# Side-chain changes in a nanobody against a DUF7660 protein

The target was a DUF7660 domain-containing protein from Flavobacteriaceae: MINIHSRKEFINFLEGLLKEYPENWENHKMEDFLEAMIRYSDAVQQYYKNTDQGINADEAQWKVFADIIKGASMYE

The starting binder was a nanobody (VHH): DVQLVESGGGLVQAGGSLRLSCAASGFTFSYSPMYWGRQAPGKGREWVSDIKALTRRKYYASSVKGRFTISRDNAKNTLYLQMNNLKPEDTALYYCVKKGLPGFPGFTDVWGQGTQVTVSS

Predicted starting complex, target first:
């Protein structure tokens, strides 16, 4: 998964994700993307536990946001 | 523990209708997107229809669009599939599925035991 520790790295991540639109995105409607964002946000703490990443998802950080967005763009 | 129990299958003549139900338990059904899959004899599992948890947006495989309708009743923790104008090629074991989260290990799809639908010509 993604290692992003700064605002600049997050911007670069988003630019990369945008280059894959629309062919490599599953969600093309904003409502579906936001619903997926909710589900990945709900699951992300358990994902970090499942993969033995010592990350507290309740603390705002660039990696957590990027992981949620990546999941939601590829969801379905 | 997640449990998905399908019912409503059976033998029906071509052109007929069936309504499948799936009783769900062991998870927060109202937050979970759900789908129906099927497996025809000698073939792999294929996706049939899904329904989003919050937006309730519905999607269909091209082979069933216009004939099948997915729905859910969150108060009863139940997923439905109304199947109209059934064809022999719809013959399959139909599965209720709790959708996982692709890319997150440990969040795989959970499948029920299935209910058999047989469409005679």
């Amino acid at each position: 998964m993604i290692n992003i520790h700064s605002r600049k790295e997050f911007i670069n991540f988003l630019e990369g994700l945008l280059k894959e639109y629309p062919e490599n995105w599953e969600n093309h409607k904003m409502e579906d993307f936001l619903e997926a964002m909710i589900r990945y946000s709900d699951a992300v703490q358990q994902y970090y536990k499942n993969t033995d990443q010592g990350i507290n998802a309740d603390e705002a950080q660039w990696k957590v946001f990027a992981d949620i967005i990546k999941g939601a763009s590829m969801y379905e | 523990d997640v449990q998905l129990v399908e019912s409503g299958g059976g033998l029906v003549q071509a052109g007929g209708s069936l309504r499948l139900s799936c009783a769900a338990s062991g998870f927060t059904f109202s937050y979970s997107p759900m789908y129906w899959g099927r497996q025809a004899p000698g073939k792999g599992r294929e996706w049939v229809s899904d329904i989003k948890a919050l937006t309730r947006r519905k999607y269909y495989a091209s082979s069933v669009k216009g004939r099948f309708t997915i729905s859910r009743d969150n108060a009863k923790n139940t997923l439905y599939l109304q199947m109209n104008n059934l064809k022999p090629e719809d013959t399959a074991l139909y599965y209720c599925v709790k959708k996982g989260l692709p890319g997150f290990p440990g969040f795989t799809d959970v499948w029920g035991q299935g209910t058999q639908v047989t469409v005679s010509s």

The site was mostly helical, running from the target's acidic Glu31, Asp32 and Glu35, past Arg39 and Asp42, to a more hydrophobic patch of Tyr40, Ala43, Val44 and Tyr47. The binder's CDR2 loop faced the acidic end, CDR1 the middle and CDR3 the patch. Numbering is sequential along each chain and follows no antibody scheme.

All structures and shifts in binding described here were computed, and none was measured.

## F104L

F104L, in CDR3, ranked far worse than the start. The binder's Phe104 had nestled among target Tyr40, Ala43, Val44 and Tyr47, whereas the mutant could not be placed reliably on the target. Leucine is also hydrophobic, so the ring's size and flat shape probably mattered.

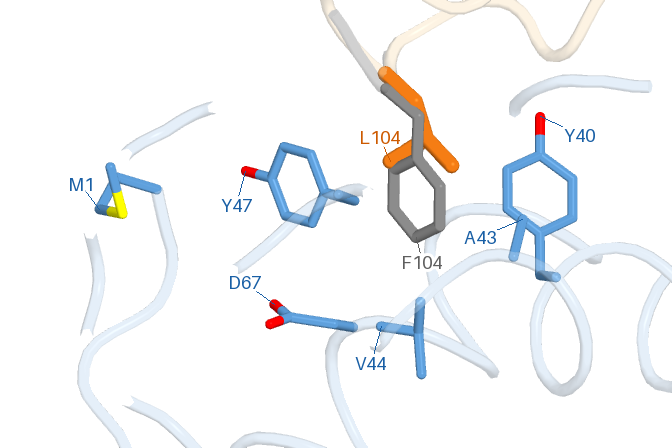
F104L near target Tyr40, Ala43, Val44 and Tyr47, with the old side chain gray, the new one orange and target residues blue. In every panel, a dashed line is a polar contact in that particular model; only those that persist from model to model count as bonds in the text.

## S32Y

The CDR1 mutant S32Y outperformed the start in silico. Serine had only grazed target Arg39. Tyrosine lay against it and hydrogen-bonded to target Asp42, which the binder's Tyr31 now touched as well. The longer side chain apparently bridged a gap, and S32Y was carried forward.

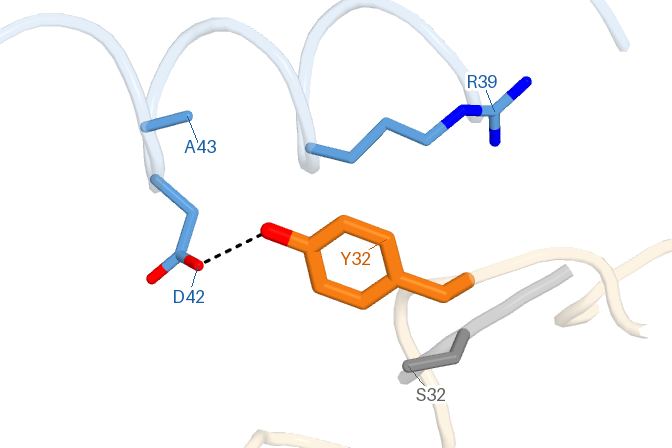
S32Y with target Arg39, Asp42 and Ala43.

## Y31K

Y31K ranked about level with the best design so far and was not kept. In CDR1, Tyr31 had rested on target Ile38 and Asp42, while lysine made a backbone hydrogen bond to target Arg39. The binder lost its Tyr32 contacts and the salt bridge from Lys52 to target Glu76. A new hydrogen bond from binder Tyr59 to target Asp32 may have partly compensated.

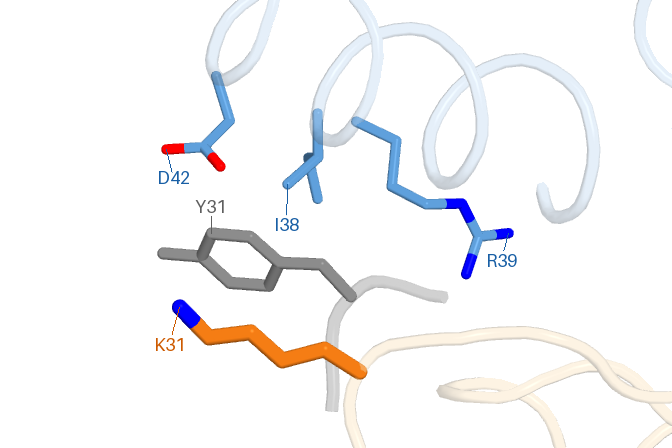
Y31K with target Ile38, Arg39 and Asp42.

## P33W and L101Y

Together, P33W in CDR1 and L101Y in CDR3 were computed to be unfavorable. Tryptophan traded proline's contact with target Arg39 for contact with Glu76 and a hydrogen bond to Glu35. Tyrosine kept leucine's target partners, Arg39 and Tyr40, and added Ala43. However, binder Lys52 lost its salt bridge, and CDR3's backbone hydrogen bonds shifted. The added bulk may have displaced the loops, but neither change could be blamed alone.

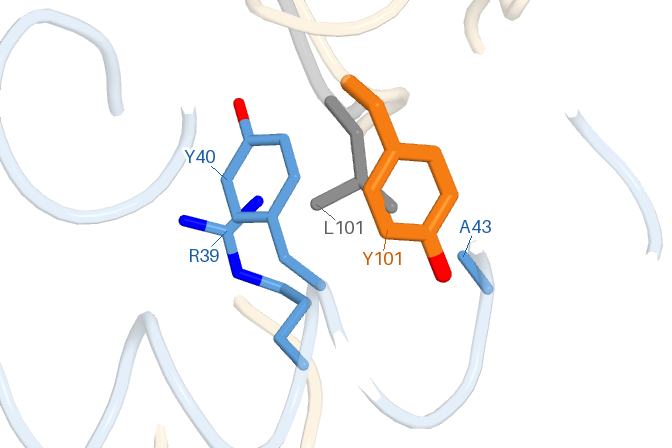
L101Y with target Arg39, Tyr40 and Ala43.

## G103M

G103M left predicted binding essentially unchanged and was set aside. This CDR3 glycine had hardly reached the target, whereas methionine spread across target Tyr40, Asp67, Lys70, Gly71 and Tyr75. Its backbone took over the hydrogen bond to Tyr40 from binder Pro102, while binder Pro105 let go of target Asn50 and Thr51. The gains and losses may have cancelled.

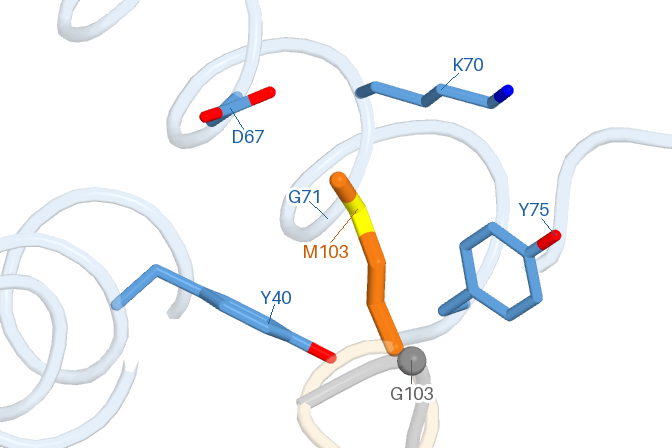
G103M with target Tyr40, Asp67, Lys70, Gly71 and Tyr75.

## L101E

The L101E mutant was a poorer predicted binder than the best design so far. Glutamate stayed against target Tyr40 and replaced leucine's packing against target Arg39 with a salt bridge. Elsewhere, binder Pro105 lost its backbone hydrogen bond to target Asn50. Partly burying a charge strips away its water, a cost the salt bridge may not have repaid.

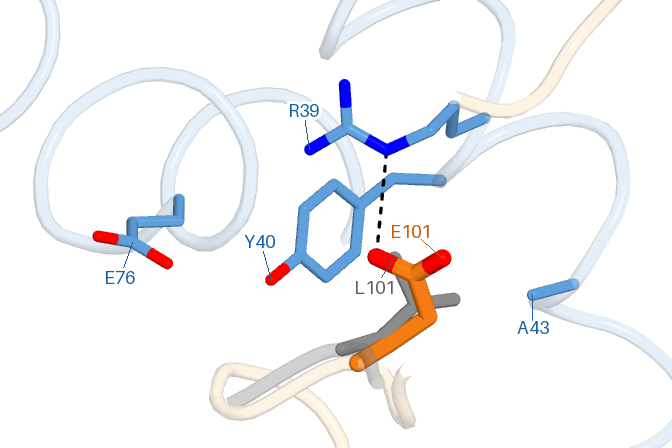
L101E with target Arg39, Tyr40, Ala43 and Glu76.

## Y32A and P102K

Combining Y32A with the CDR3 change P102K gave a mutant that underperformed in silico. Alanine gave up tyrosine's hold on target Arg39 and Asp42. Lysine preserved proline's backbone hydrogen bond to target Tyr40 and its contact with target Tyr75. Given the S32Y result, the missing tyrosine was the likelier cause, though the changes were not tested separately.

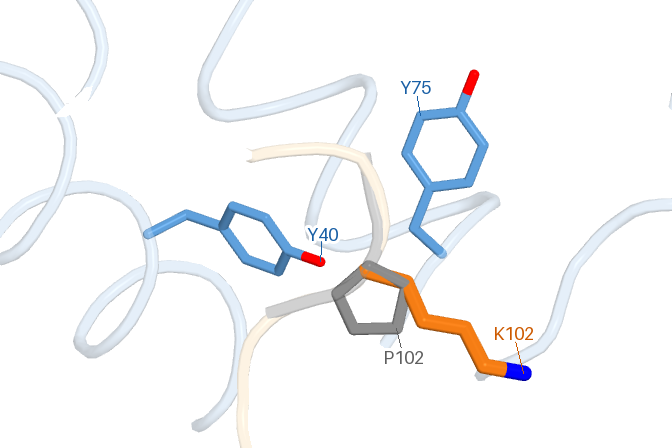
P102K with target Tyr40 and Tyr75.

## Y31E and L54N

Y31E with the CDR2 change L54N ranked worse. Glutamate exchanged tyrosine's contacts with target Ile38 and Asp42 for a backbone hydrogen bond to Arg39, while asparagine retained leucine's backbone bond to target Glu35. The binder's Tyr32 contacts and Lys52 salt bridge disappeared, but Y31K had shed those without penalty. A negative charge near target Asp42, or the loss of Leu54, might explain the difference.

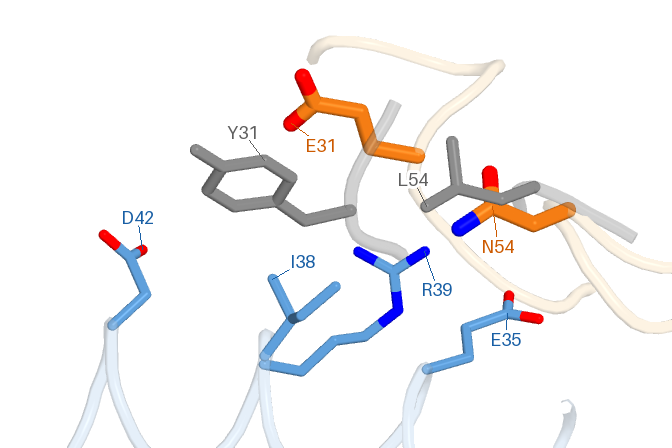
L54N and Y31E with target Glu35, Ile38, Arg39 and Asp42.

## L101G

L101G was computed to be highly unfavorable. Leucine had leaned on target Arg39 and Tyr40, and without it no dependable model of the complex emerged. Glycine removes the side chain and frees the backbone, and either effect could have unsettled CDR3.

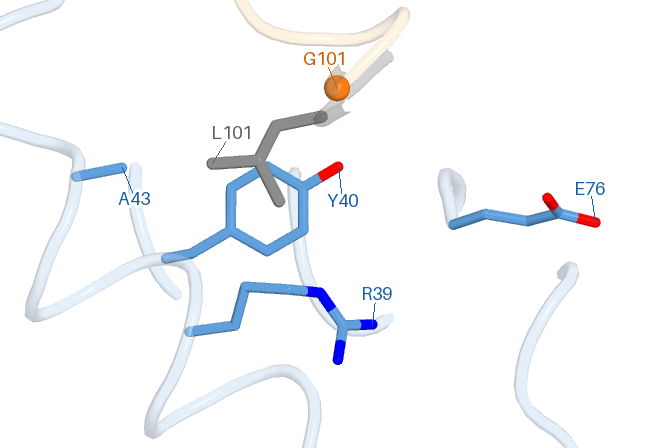
L101G with target Arg39, Tyr40, Ala43 and Glu76.

## Y31L

With Y31L, the nanobody was predicted to bind more weakly. Leucine still touched target Ile38 and added a backbone hydrogen bond to Arg39, but it no longer reached Asp42, to which binder Tyr32 also lost its hydrogen bond. Since the lysine mutant had tolerated similar losses, the contacts did not fully explain this result.

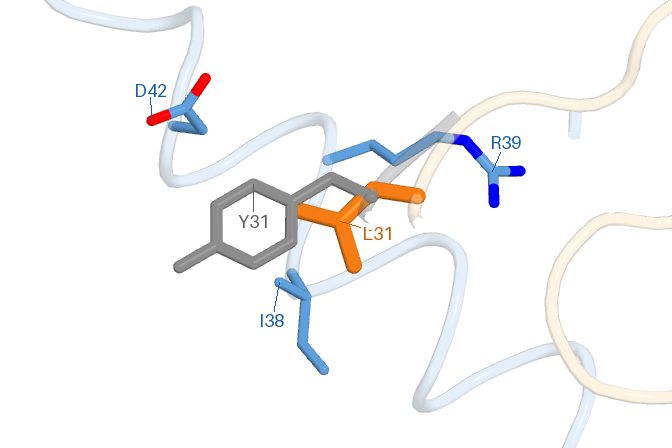
Y31L with target Ile38, Arg39 and Asp42.

## P33I

P33I ranked better than the best design so far, which still carried only S32Y. Isoleucine kept proline's contact with target Arg39 and extended to Glu76. CDR3 also adjusted: Phe104 reached target Asp67, Gly103 replaced Pro102 in bonding to target Tyr40, and Pro105 drew back from target Tyr47 and Asn50. A medium-sized hydrophobic side chain may have filled the space beside Arg39 better. P33I was carried forward with S32Y.

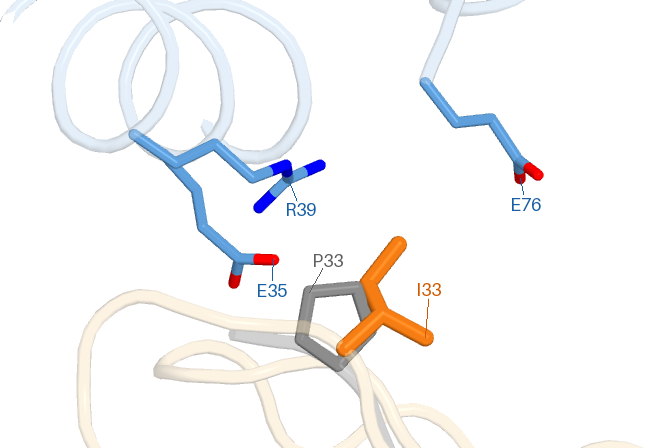
P33I with target Glu35, Arg39 and Glu76.

## A53G

On this new background, A53G in CDR2 was computed to be roughly neutral and was not adopted. Glycine lost alanine's packing against target Glu35 but kept the backbone hydrogen bond, and binder Thr55 replaced Leu54 against that glutamate. The methyl group seemed dispensable.

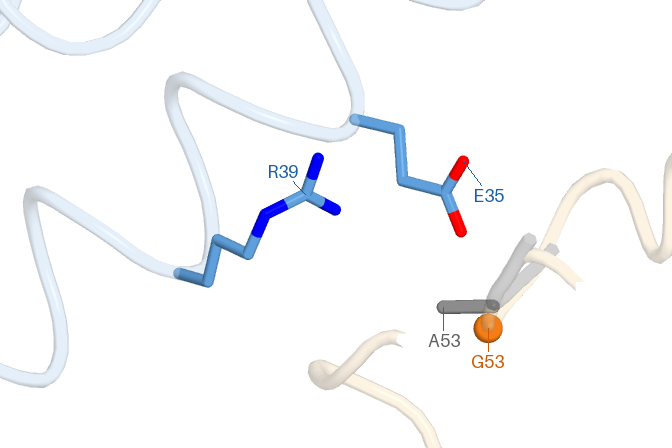
A53G with target Glu35 and Arg39.

## P105A

The CDR3 mutant P105A ranked about the same, leaving the best design so far in place. Proline had only brushed target Tyr47, while alanine formed a backbone hydrogen bond to target Asn50. The bond to target Tyr40 moved from binder Gly103 back to Pro102, suggesting that the loop had comparably good arrangements available.

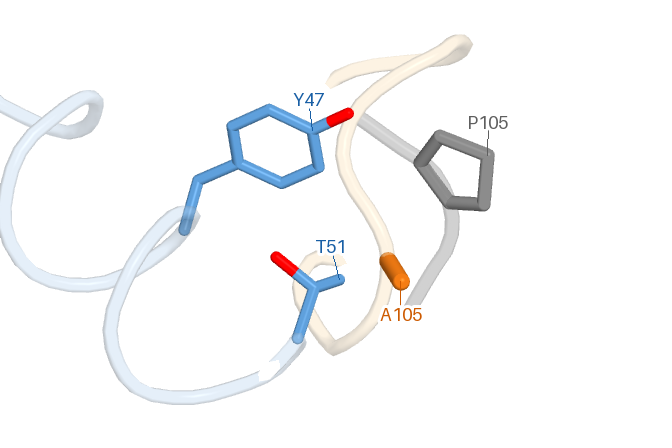
P105A with target Tyr47 and Thr51.

## Y31T and F104Y

The pairing of Y31T and F104Y underperformed by a wide margin in silico. Threonine kept contact with target Ile38 but not Asp42. Binder Tyr104 occupied the same hydrophobic patch as phenylalanine and hydrogen-bonded to the backbone of target Asp67. Burying a hydroxyl may have been costly, but these modest shifts did not account for so large a drop, and neither change was isolated.

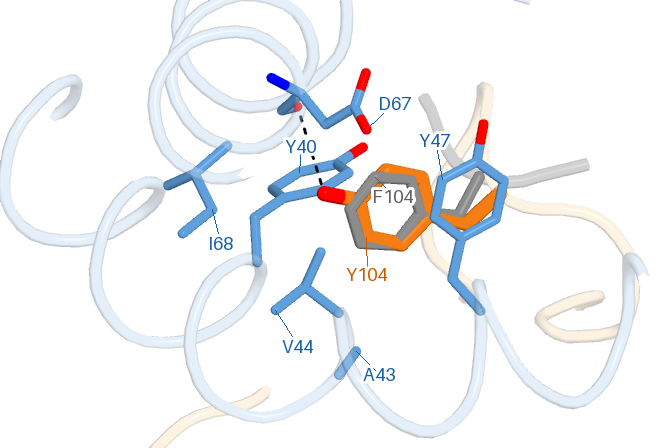
F104Y with target Tyr40, Ala43, Val44, Tyr47 and Asp67.

## L101R

L101R made a far poorer predicted binder. Where leucine had fitted against target Arg39 and Tyr40, arginine left the binder's placement uncertain. A long, positively charged side chain beside Arg39 plausibly brought repulsion and crowding.

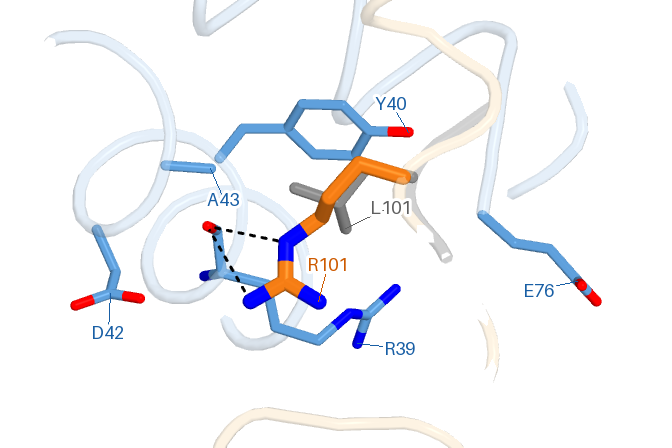
L101R with target Arg39, Tyr40, Asp42 and Glu76.

## A53G and F107L

The mutant combining A53G with F107L in CDR3 was predicted to bind more tightly, and both changes were kept. Glycine again preserved the backbone hydrogen bond to target Glu35. Leucine retained phenylalanine's contacts with target Gln46 and Tyr47 but left Ala43. Binder Tyr32 settled against target Asp42, although binder Lys52 lost its salt bridge and binder Arg57 sat near the like-charged target Lys29.

Because A53G alone had been neutral, F107L probably supplied the gain, by itself or in concert with the glycine. The contacts offered no clear reason why.

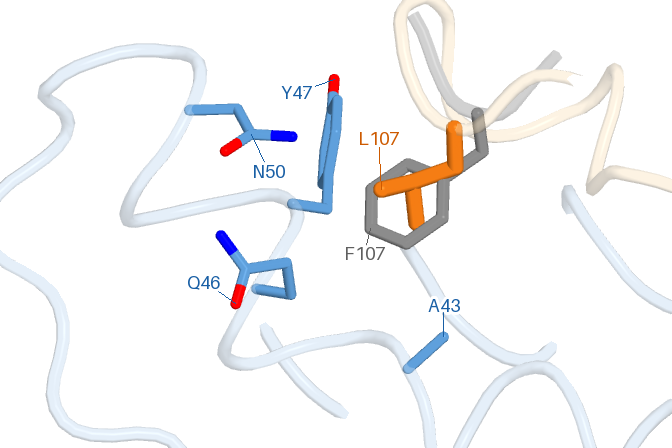
F107L with target Ala43, Gln46, Tyr47 and Asn50.

## The design with S32Y, P33I, A53G and F107L

The best design overall carried these four changes, ranked far better than the start and had a confidently modelled interface.

Its sequence was: DVQLVESGGGLVQAGGSLRLSCAASGFTFSYYIMYWGRQAPGKGREWVSDIKGLTRRKYYASSVKGRFTISRDNAKNTLYLQMNNLKPEDTALYYCVKKGLPGFPGLTDVWGQGTQVTVSS

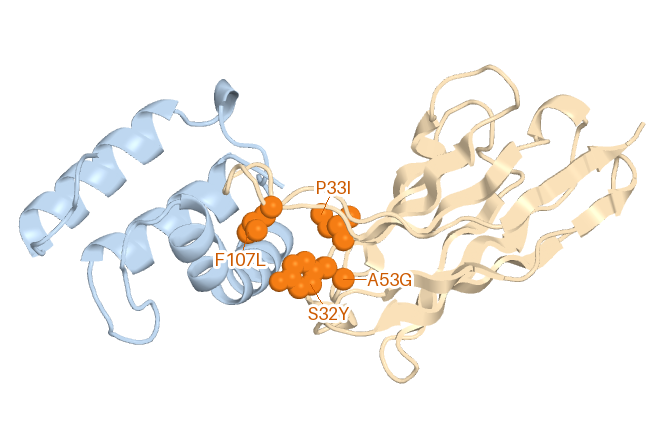
The whole final complex, with the target pale blue, the binder pale orange and side chains that differ from the start as orange spheres.

## What this target wants from a binder

In CDR3, the predictions favored hydrophobic side chains of particular shapes: Phe104 on the target's Tyr40, Ala43, Val44 and Tyr47, and Leu101 against its Arg39 and Tyr40. Leucine appeared preferable to phenylalanine at binder position 107, beside target Gln46 and Tyr47.

In CDR1, they favored Tyr32 spanning target Arg39 and Asp42, with the binder's Ile33 alongside. Position 31 accepted tyrosine or lysine better than leucine. CDR2 held target Glu35 largely through backbone hydrogen bonds, with alanine or glycine serving at position 53. Its Arg57, which was never varied, paired with target Glu31 and Asp32. Binder positions 103 and 105 tolerated the changes tried.

The predictions argued against charge or glycine at binder position 101 and leucine at 104. Larger rings at 33 and 101, and tyrosine at 104, remained suspect, having been tried only in double mutants. An added salt bridge, hydrogen bond or broader contact did not by itself ensure tighter predicted binding.